The target is an SH3b domain-containing protein from Winogradskyella sp. J14-2. Its site consists of strand residues and neighbouring loops, with both aromatic and polar side chains. The binder is a nanobody, numbered sequentially along its chain.

Target sequence: MFNSLLAQQNDNQDCEFKPFEVYINDTDIYSNLRDAPNGDIVFKINNKLSDNSVLTVIGYKNGWFKVNEINGIYYNFTLSDVEVWIHQSIVDTAFTYSTDLLDKPKGKKVVTIPQETTGGFSILDMHCNWIKLKTKDGTGWVPSEKLCGSPVTTCP

Starting binder: QVQLQESGGGLVQAGGSLRLSCAASGRTSSIYAMGWFRQAPGKEREFVAAIYTLVGTTYDADSVKGRFAISRDNAKNTVYLQMNSLKPEDTAVYYCAAAEAIGRVGSPEAYDYWGQGTQVTVSS

Predicted complex (target, then binder):
């Protein structure tokens, strides 16, 4: 009870959410997008026929990302008039620069991920503008502003 | 489990206009894109136009841009193709198509359901 009130205030004061990009990395043929966290499916993306789908994240709740743009080779649209959510387990992210992973938000370095690498970094959690990533070199927290939604080195 | 029924085809003089309709029935809540393709004798099926049902964004093939417009009536689960400034090369069977997933909107393989087609003939 007491801790939940403090966490809420700290989240509001520390939580300047900065949009960032992720890309779909789903083993299923279809990736589901929903009208709420764990809500009803509002549409699907065909992963065999929709190369390089990049989504702009503008929110997070209980393992779900709220997205307002979906960009692919064959479709580009903005979702400002509809609420659309995707589960963190079917999206990945990448870096463009050498980046330190921390043991907690604003914490101590646990590993340095060198240079622009191919993506595939799984997203385990998020708090404000901090994202917990799992990489082949380690697990840790990074500011969302360090992320790139594409696994290629051409991200800014 | 989705059925598509085209209407509005026919014979028209060059420079004229037609409006094609495609009514969707059945399990239409699972349809996320609808579009029009056309096929002239001896040619491959060609993308004409598509609309995404959730956001209403439209896409047109370069060959019809500025002359054709796709639109949708959500209340009737119907899409329309307004065809203006028709040319003899627009002569084809026009097919309505619907997709249960977003993909390559210009590729026939992205679409799960097809109508039977309606003939459009543009005389010179």
């Amino acid at each position: 009870m007491f801790n939940s009130l403090l966490a809420q205030q700290n989240d509001n004061q520390d939580c300047e959410f900065k949009p960032f990009e992720v890309y779909i990395n789903d083993t299923d043929i279809y990736s589901n997008l929903r009208d709420a966290p764990n809500g009803d499916i509002v549409f699907k993306i065909n992963n065999k026929l929709s190369d390089n789908s990049v989504l702009t994240v503008i929110g997070y709740k209980n393992g779900w990302f709220k997205v307002n743009e979906i960009n692919g080779i064959y479709y580009n649209f903005t979702l400002s008039d509809v609420e659309v959510w995707i589960h963190q387990s079917i999206v990945d992210t990448a870096f463009t620069y050498s980046t330190d992973l921390l043991d907690k938000p604003k914490g101590k370095k646990v590993v340095t991920i060198p240079q622009e690498t191919t993506g595939g970094f799984s997203i385990l959690d998020m708090h404000c503008n901090w994202i917990k990533l799992k990489t082949k070199d380690g697990t840790g927290w990074v500011p969302s502003e360090k992320l790139c939604g594409s696994p290629v080195t051409t991200c800014p | 489990q989705v059925q598509l029924q085209e209407s509005g085809g026919g014979l028209v003089q060059a420079g004229g206009s037609l409006r094609l309709s495609c009514a969707a029935s059945g399990r239409t809540s699972s349809i996320y894109a609808m579009g029009w393709f056309r096929q002239a004798p001896g040619k491959e099926r060609e993308f004409v136009a598509a609309i995404y049902t959730l956001v209403g964004t439209t896409y047109d093939a370069d060959s019809v841009k500025g002359r054709f417009a796709i639109s949708r009536d959500n209340a009737k689960n119907t899409v329309y193709l307004q065809m203006n400034s028709l040319k003899p090369e627009d002569t084809a069977v026009y097919y309505c198509a619907a997709a249960e997933a977003i993909g390559r909107v210009g590729s026939p393989e992205a679409y799960d359901y097809w109508g039977q087609g309606t003939q459009v003939t543009v005389s010179s």

All structures and binding effects here are computed predictions, not laboratory measurements. Each mutant carries one or more swaps in the template, the best binder so far.

## Mutant 1: A101Q

Problem: Binder A101, in CDR3, rests against target Y30, K44 and N46. What happens to predicted binding with A101Q?

Solution: It likely falls sharply, and no reliable pose emerges. Glutamine probably needs more room than this spot offers.

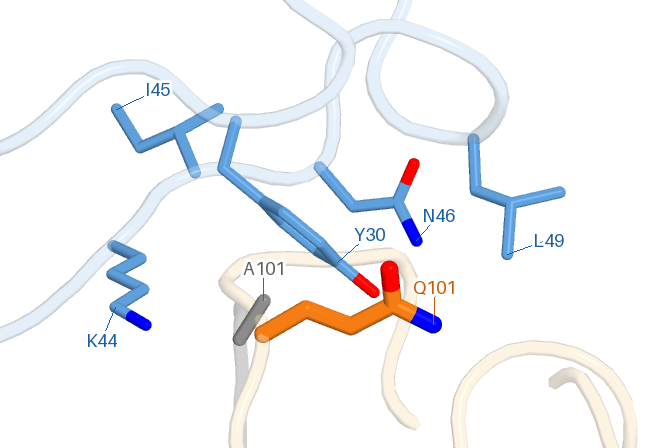
A101Q overlaid on the earlier pose near target Y30, K44 and N46, with the old side chain gray, the new orange and target residues blue. These views use one predicted model apiece and draw its polar contacts as dashes; the discussion ignores those that don't recur across predictions.

## Mutant 2: R104N

Problem: Binder R104, in CDR3, forms a salt bridge with target D51, hydrogen-bonds to Y74 and the L49 backbone, and touches both side chains. What would you anticipate from R104N?

Solution: Essentially no predicted change, so the template stays. Asparagine keeps the backbone bond and Y74 packing, suggesting the salt bridge adds little.

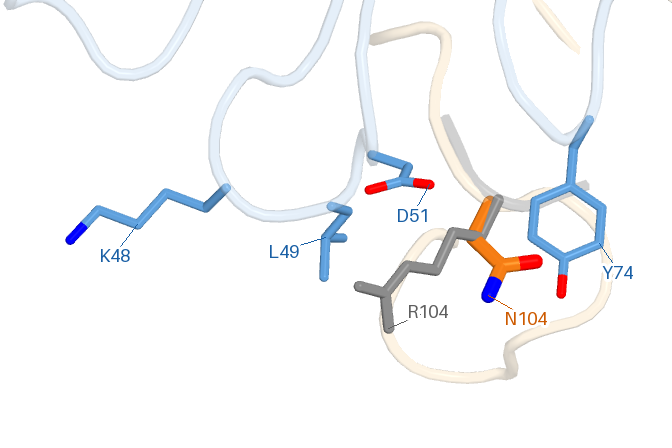
R104N beside target L49, D51 and Y74.

## Mutant 3: Y32R and G103F

Problem: Binder Y32, in CDR1, lies against target V42, F43 and K44; G103, in CDR3, grazes L49, S50, Y74 and Y75. Is Y32R with G103F predicted to bind more strongly or weakly?

Solution: Far more weakly, with no trustworthy pose. Arginine might repel target K44, or phenylalanine might crowd the site; either could be responsible.

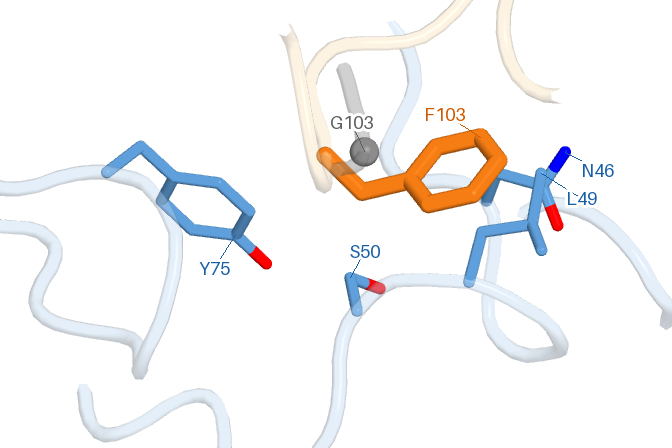
G103F overlaid on the earlier pose near target L49, S50 and Y75.

## Mutant 4: Y32Q

Problem: Binder Y32 covers target V42, F43 and K44. True or false: Y32Q changes predicted binding very little.

Solution: False; it improves, and this becomes the template. Glutamine still touches target F43 and hydrogen-bonds to the K44 backbone, while binder Y52 gains a bond to the target Y74 backbone. A flexible amide seems to suit the exposed strand edge.

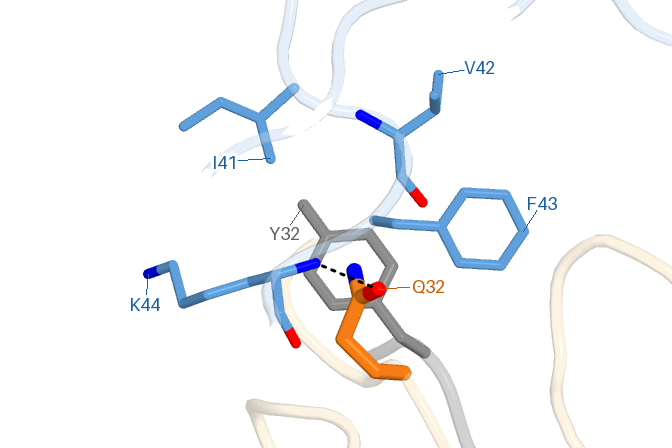
Y32Q beside target V42, F43 and K44.

## Mutant 5: Q32D and A101W

Problem: Binder Q32 meets target F43 and the K44 backbone; A101 meets Y30, K44 and N46. Does Q32D with A101W bind more tightly or loosely in the model?

Solution: Much more loosely, without a dependable pose. Tryptophan may overfill position 101, as glutamine seemed to, but aspartate's shorter reach and charge could also matter.

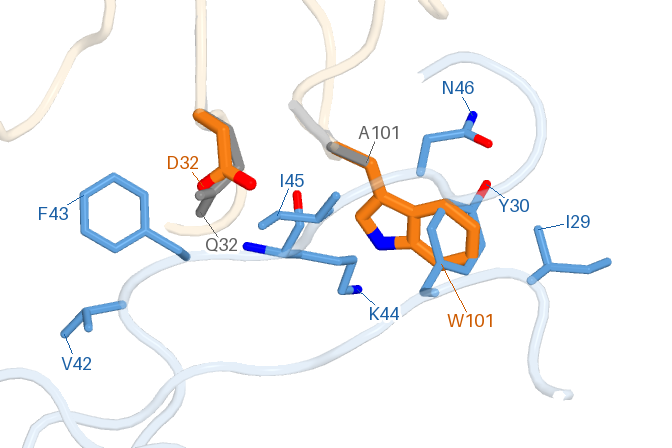
A101W and Q32D overlaid on the earlier pose near target Y30, F43, K44 and N46.

## Mutant 6: R104N

Problem: In the current template, binder R104 touches target L49 and Y74 and bonds to the L49 backbone. Is R104N a predicted upgrade here?

Solution: Yes, and it is carried forward. Asparagine retains the backbone bond and Y74 contact. With no salt bridge to lose in this template, a long, charged side chain may be a needless cost, though no new contact explains the gain.

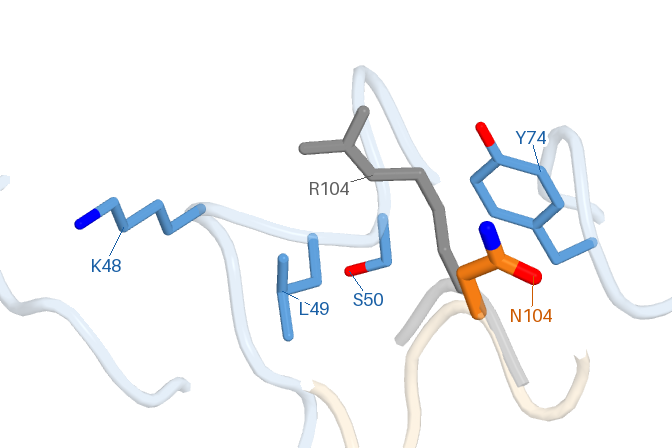
R104N beside target L49 and Y74.

## Mutant 7: I102H

Problem: Binder I102, in CDR3, nestles among target F43, I45, Y75 and F77, pairing its backbone with K44 and N46. What does I102H do to predicted binding?

Solution: It likely goes down. Histidine adds a hydrogen bond to the target K44 backbone but loses I45. A polar ring probably suits this hydrophobic pocket poorly.

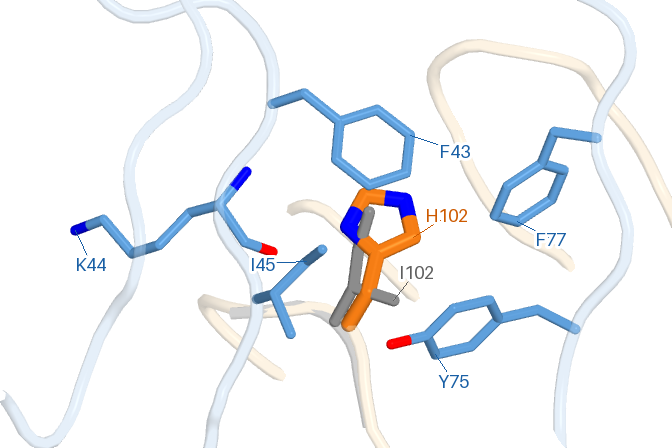
I102H among target F43, I45, Y75 and F77.

## Mutant 8: E100L

Problem: Binder E100, in CDR3, only brushes target K44. What would you expect from E100L?

Solution: Essentially no predicted change, so it is not kept. Leucine is equally peripheral, and binder Y52 loses its bond to target Y74. The negative charge seems dispensable.

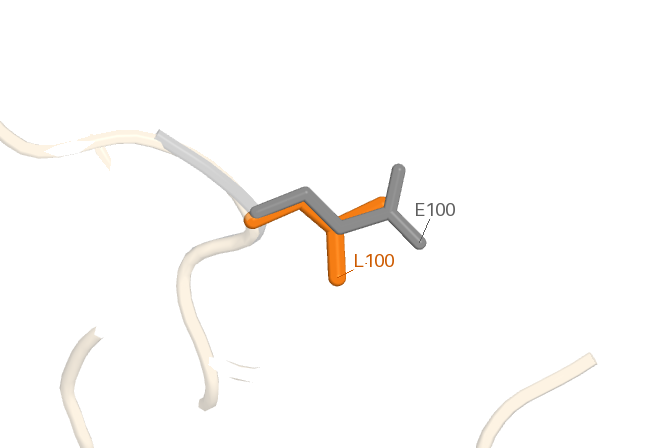
E100L, with no target residue close enough to draw.

## Mutant 9: L54Y

Problem: Binder L54, in CDR2, contacts target V42, F43 and V82. Is L54Y a stronger or weaker binder in the model?

Solution: Neither, and the template stands. Tyrosine keeps those contacts and hydrogen-bonds to the target E83 backbone. Losses elsewhere may offset this: binder Y52 leaves target Y75, and binder N104 loses its backbone bond to target L49.

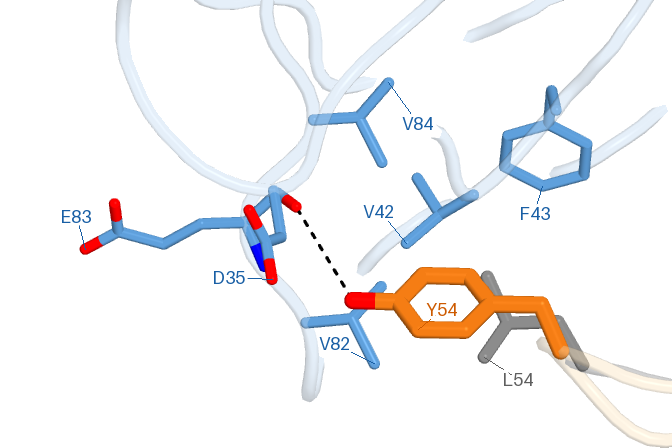
L54Y near target V42, F43, V82 and E83.

## Mutant 10: V55R and E100G

Problem: Binder V55, in CDR2, leans on target F43 and F77; E100 skims K44. True or false: V55R with E100G hardly alters predicted binding.

Solution: False; it deteriorates greatly, leaving no credible pose. Arginine may bring charge into a hydrophobic patch, or glycine may loosen CDR3.

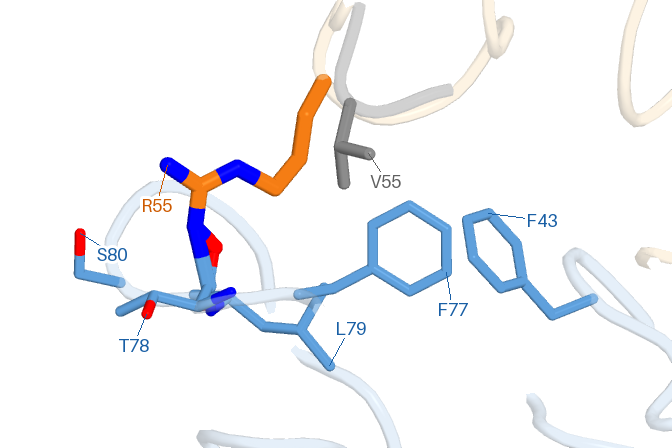
V55R overlaid on the earlier pose near target F43 and F77.

## Mutant 11: A110W

Problem: Binder A110, in CDR3, just reaches target L49. Should A110W bind more tightly or loosely?

Solution: More loosely, by prediction. Tryptophan presses on target N46 and L49, but binder A101 loses target N46 and binder N104 its backbone bond to target L49. The added bulk may displace the loop.

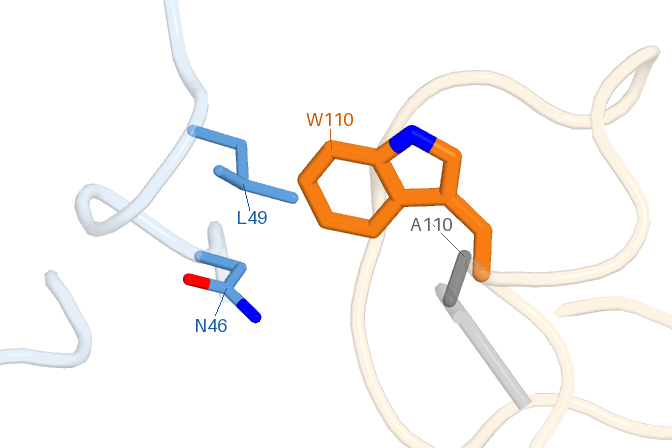
A110W beside target N46 and L49.

## Mutant 12: G103S

Problem: Binder G103 lightly touches target L49, S50, Y74 and Y75. Is G103S a predicted upgrade?

Solution: No, more of a sidegrade, and it is set aside. Serine settles against target L49, while binder Y52 and N104 lose their bonds to the target backbone. These changes may cancel.

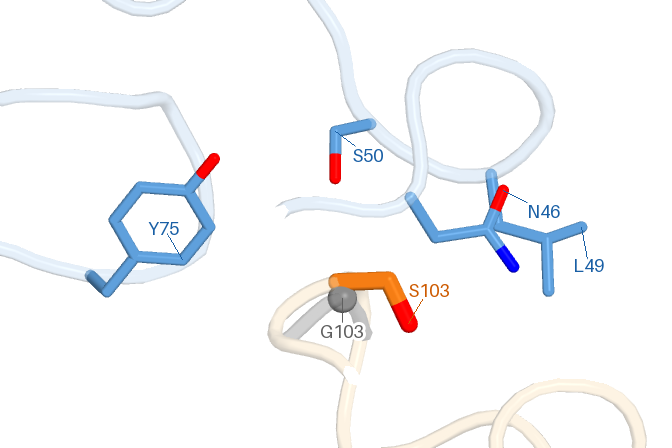
G103S near target L49, S50 and Y75.

## Mutant 13: Y52W and E100N

Problem: Binder Y52, in CDR2, rests on target Y75 and F77 and bonds to the Y74 backbone; E100 grazes K44. What happens to predicted binding with Y52W and E100N?

Solution: It likely drops. Tryptophan contacts target Y74, Y75 and F77 without the hydrogen bond, and asparagine stays peripheral. Other mutants lose that bond harmlessly, so ring size is a plausible cause, though neither swap is isolated.

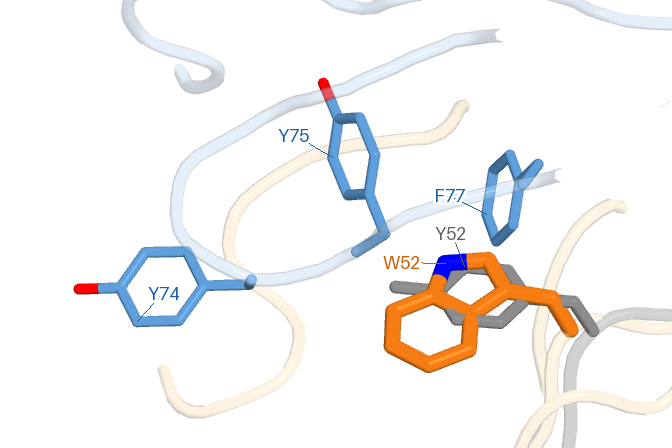
Y52W against target Y74, Y75 and F77.

## Mutant 14: I102V

Problem: Binder I102 sits between target F43, I45, Y75 and F77. What would you anticipate from I102V?

Solution: A predicted decline. Valine preserves the backbone pairing and aromatic contacts but, like histidine, misses target I45. Filling the pocket apparently matters as well as being hydrophobic.

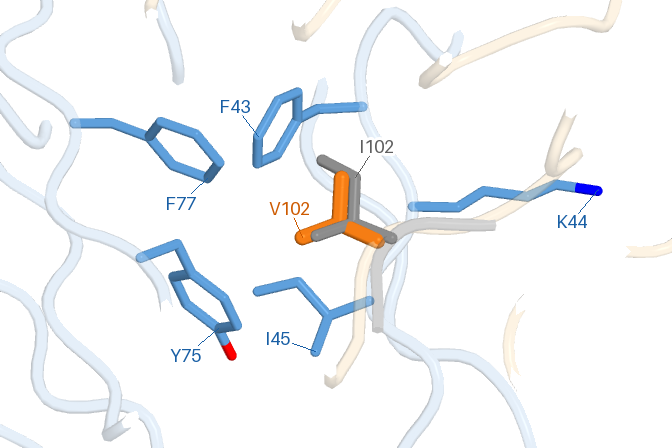
I102V among target F43, I45, Y75 and F77.

## Mutant 15: E100F

Problem: Binder E100 has only marginal contact with target K44. Is E100F predicted to be stronger or weaker?

Solution: Neither, so the template is unchanged. As with leucine, the side chain hardly meets the target, and binder Y52 loses its bond to target Y74. Hydrophobic bulk probably has nothing to cover here.

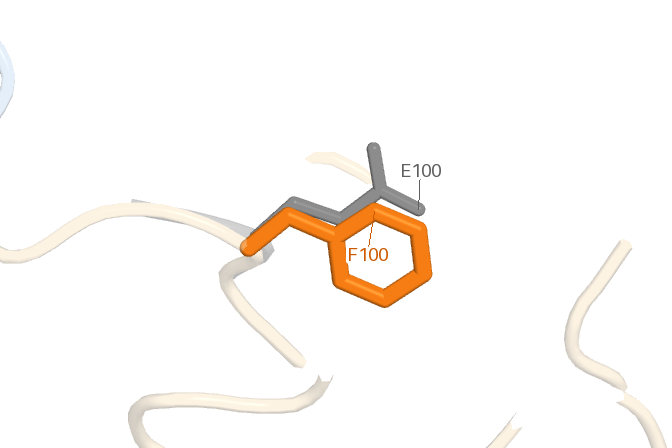
E100F, with no target residue near enough to show.

## Mutant 16: T57Y and G103N

Problem: Binder T57, in CDR2, touches target F77; G103 skims L49, S50, Y74 and Y75. True or false: T57Y with G103N changes predicted binding very little.

Solution: False; it improves, and both swaps join the template. Tyrosine spreads across target Y75, N76 and F77. Asparagine contacts target I45 and D51 and hydrogen-bonds to the N46 backbone, which binder I102 releases. Binder Q32 also gains a bond to the target V42 backbone. Aromatic coverage, the amide's bond or both may help.

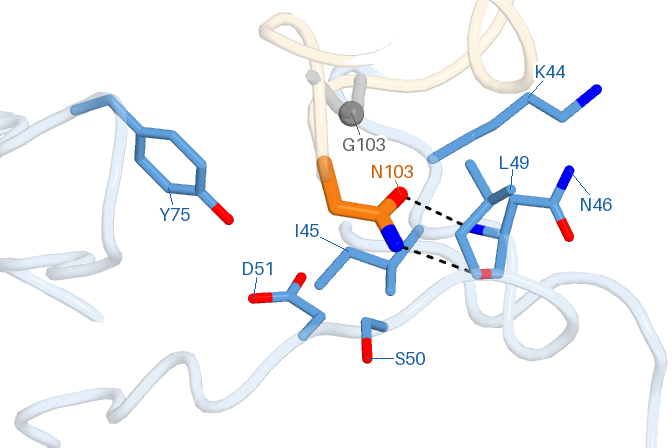
G103N near target I45, N46 and D51.

## Mutant 17: E100L and N103A

Problem: Binder E100 brushes target K44; N103 touches I45 and D51 and bonds to the N46 backbone. Is E100L with N103A expected to bind more tightly or loosely?

Solution: More loosely. Leucine remains peripheral, and alanine touches only target L49, although binder I102 recovers its bond to target N46. Since E100L alone was neutral in an earlier template, losing asparagine is the likelier cause.

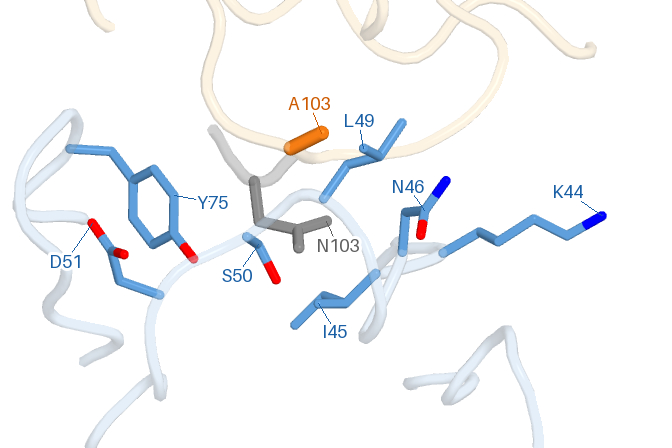
N103A near target I45, N46, L49 and D51.

## Mutant 18: A33I and L54I

Problem: Binder A33, in CDR1, makes no lasting target contact; L54 lies on target V42 and F43. Is A33I with L54I a predicted upgrade?

Solution: No, a downgrade. Binder I33 stays off the target and I54 loses target V42. Binder N103 lets go of target I45 and N46, though I102 and N104 gain hydrogen bonds. Either branched side chain might shift the loops.

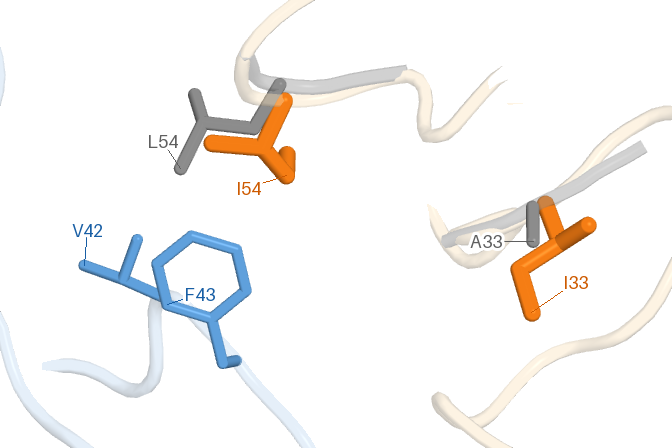
L54I and A33I, with target V42 and F43.

## What the target wants

The best design is mutant 16, carrying Y32Q, T57Y, G103N and R104N. It has a confidently modelled interface and is predicted to bind far better than the start.

Final binder: QVQLQESGGGLVQAGGSLRLSCAASGRTSSIQAMGWFRQAPGKEREFVAAIYTLVGYTYDADSVKGRFAISRDNAKNTVYLQMNSLKPEDTAVYYCAAAEAINNVGSPEAYDYWGQGTQVTVSS

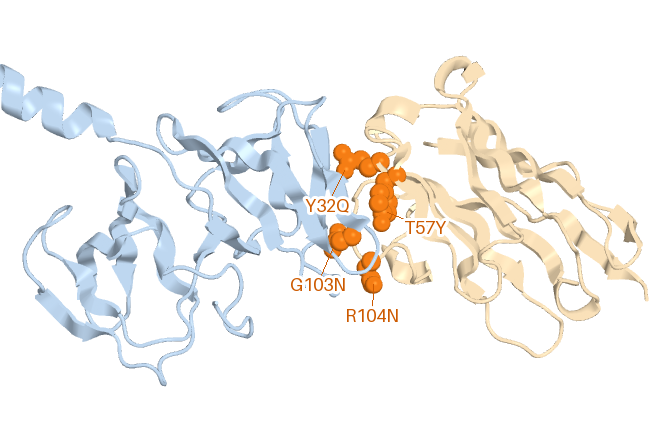
The final complex, with the target pale blue, the binder pale orange and side chains that differ from the start as orange spheres.

The predictions favor a hydrophobic centre bordered by amides. Binder position 102 prefers isoleucine, which reaches target I45 between F43 and Y75, next to a small alanine at 101. Glutamine at 32 and asparagine at 103 hydrogen-bond to the target backbone at V42, K44 and N46, and asparagine suits 104, beside target L49. In CDR2, the favored design covers target V42, F43, Y75 and F77 with L54, V55 and tyrosines at 52 and 57.

The predictions argue against enlarging binder position 101, putting valine or histidine at 102, or placing tryptophan at 110. Arginine at 32 or 55, aspartate at 32, phenylalanine at 103 and tryptophan at 52 are suspect, but appear only in paired swaps. Hydrophobic swaps at 100 offer no predicted gain.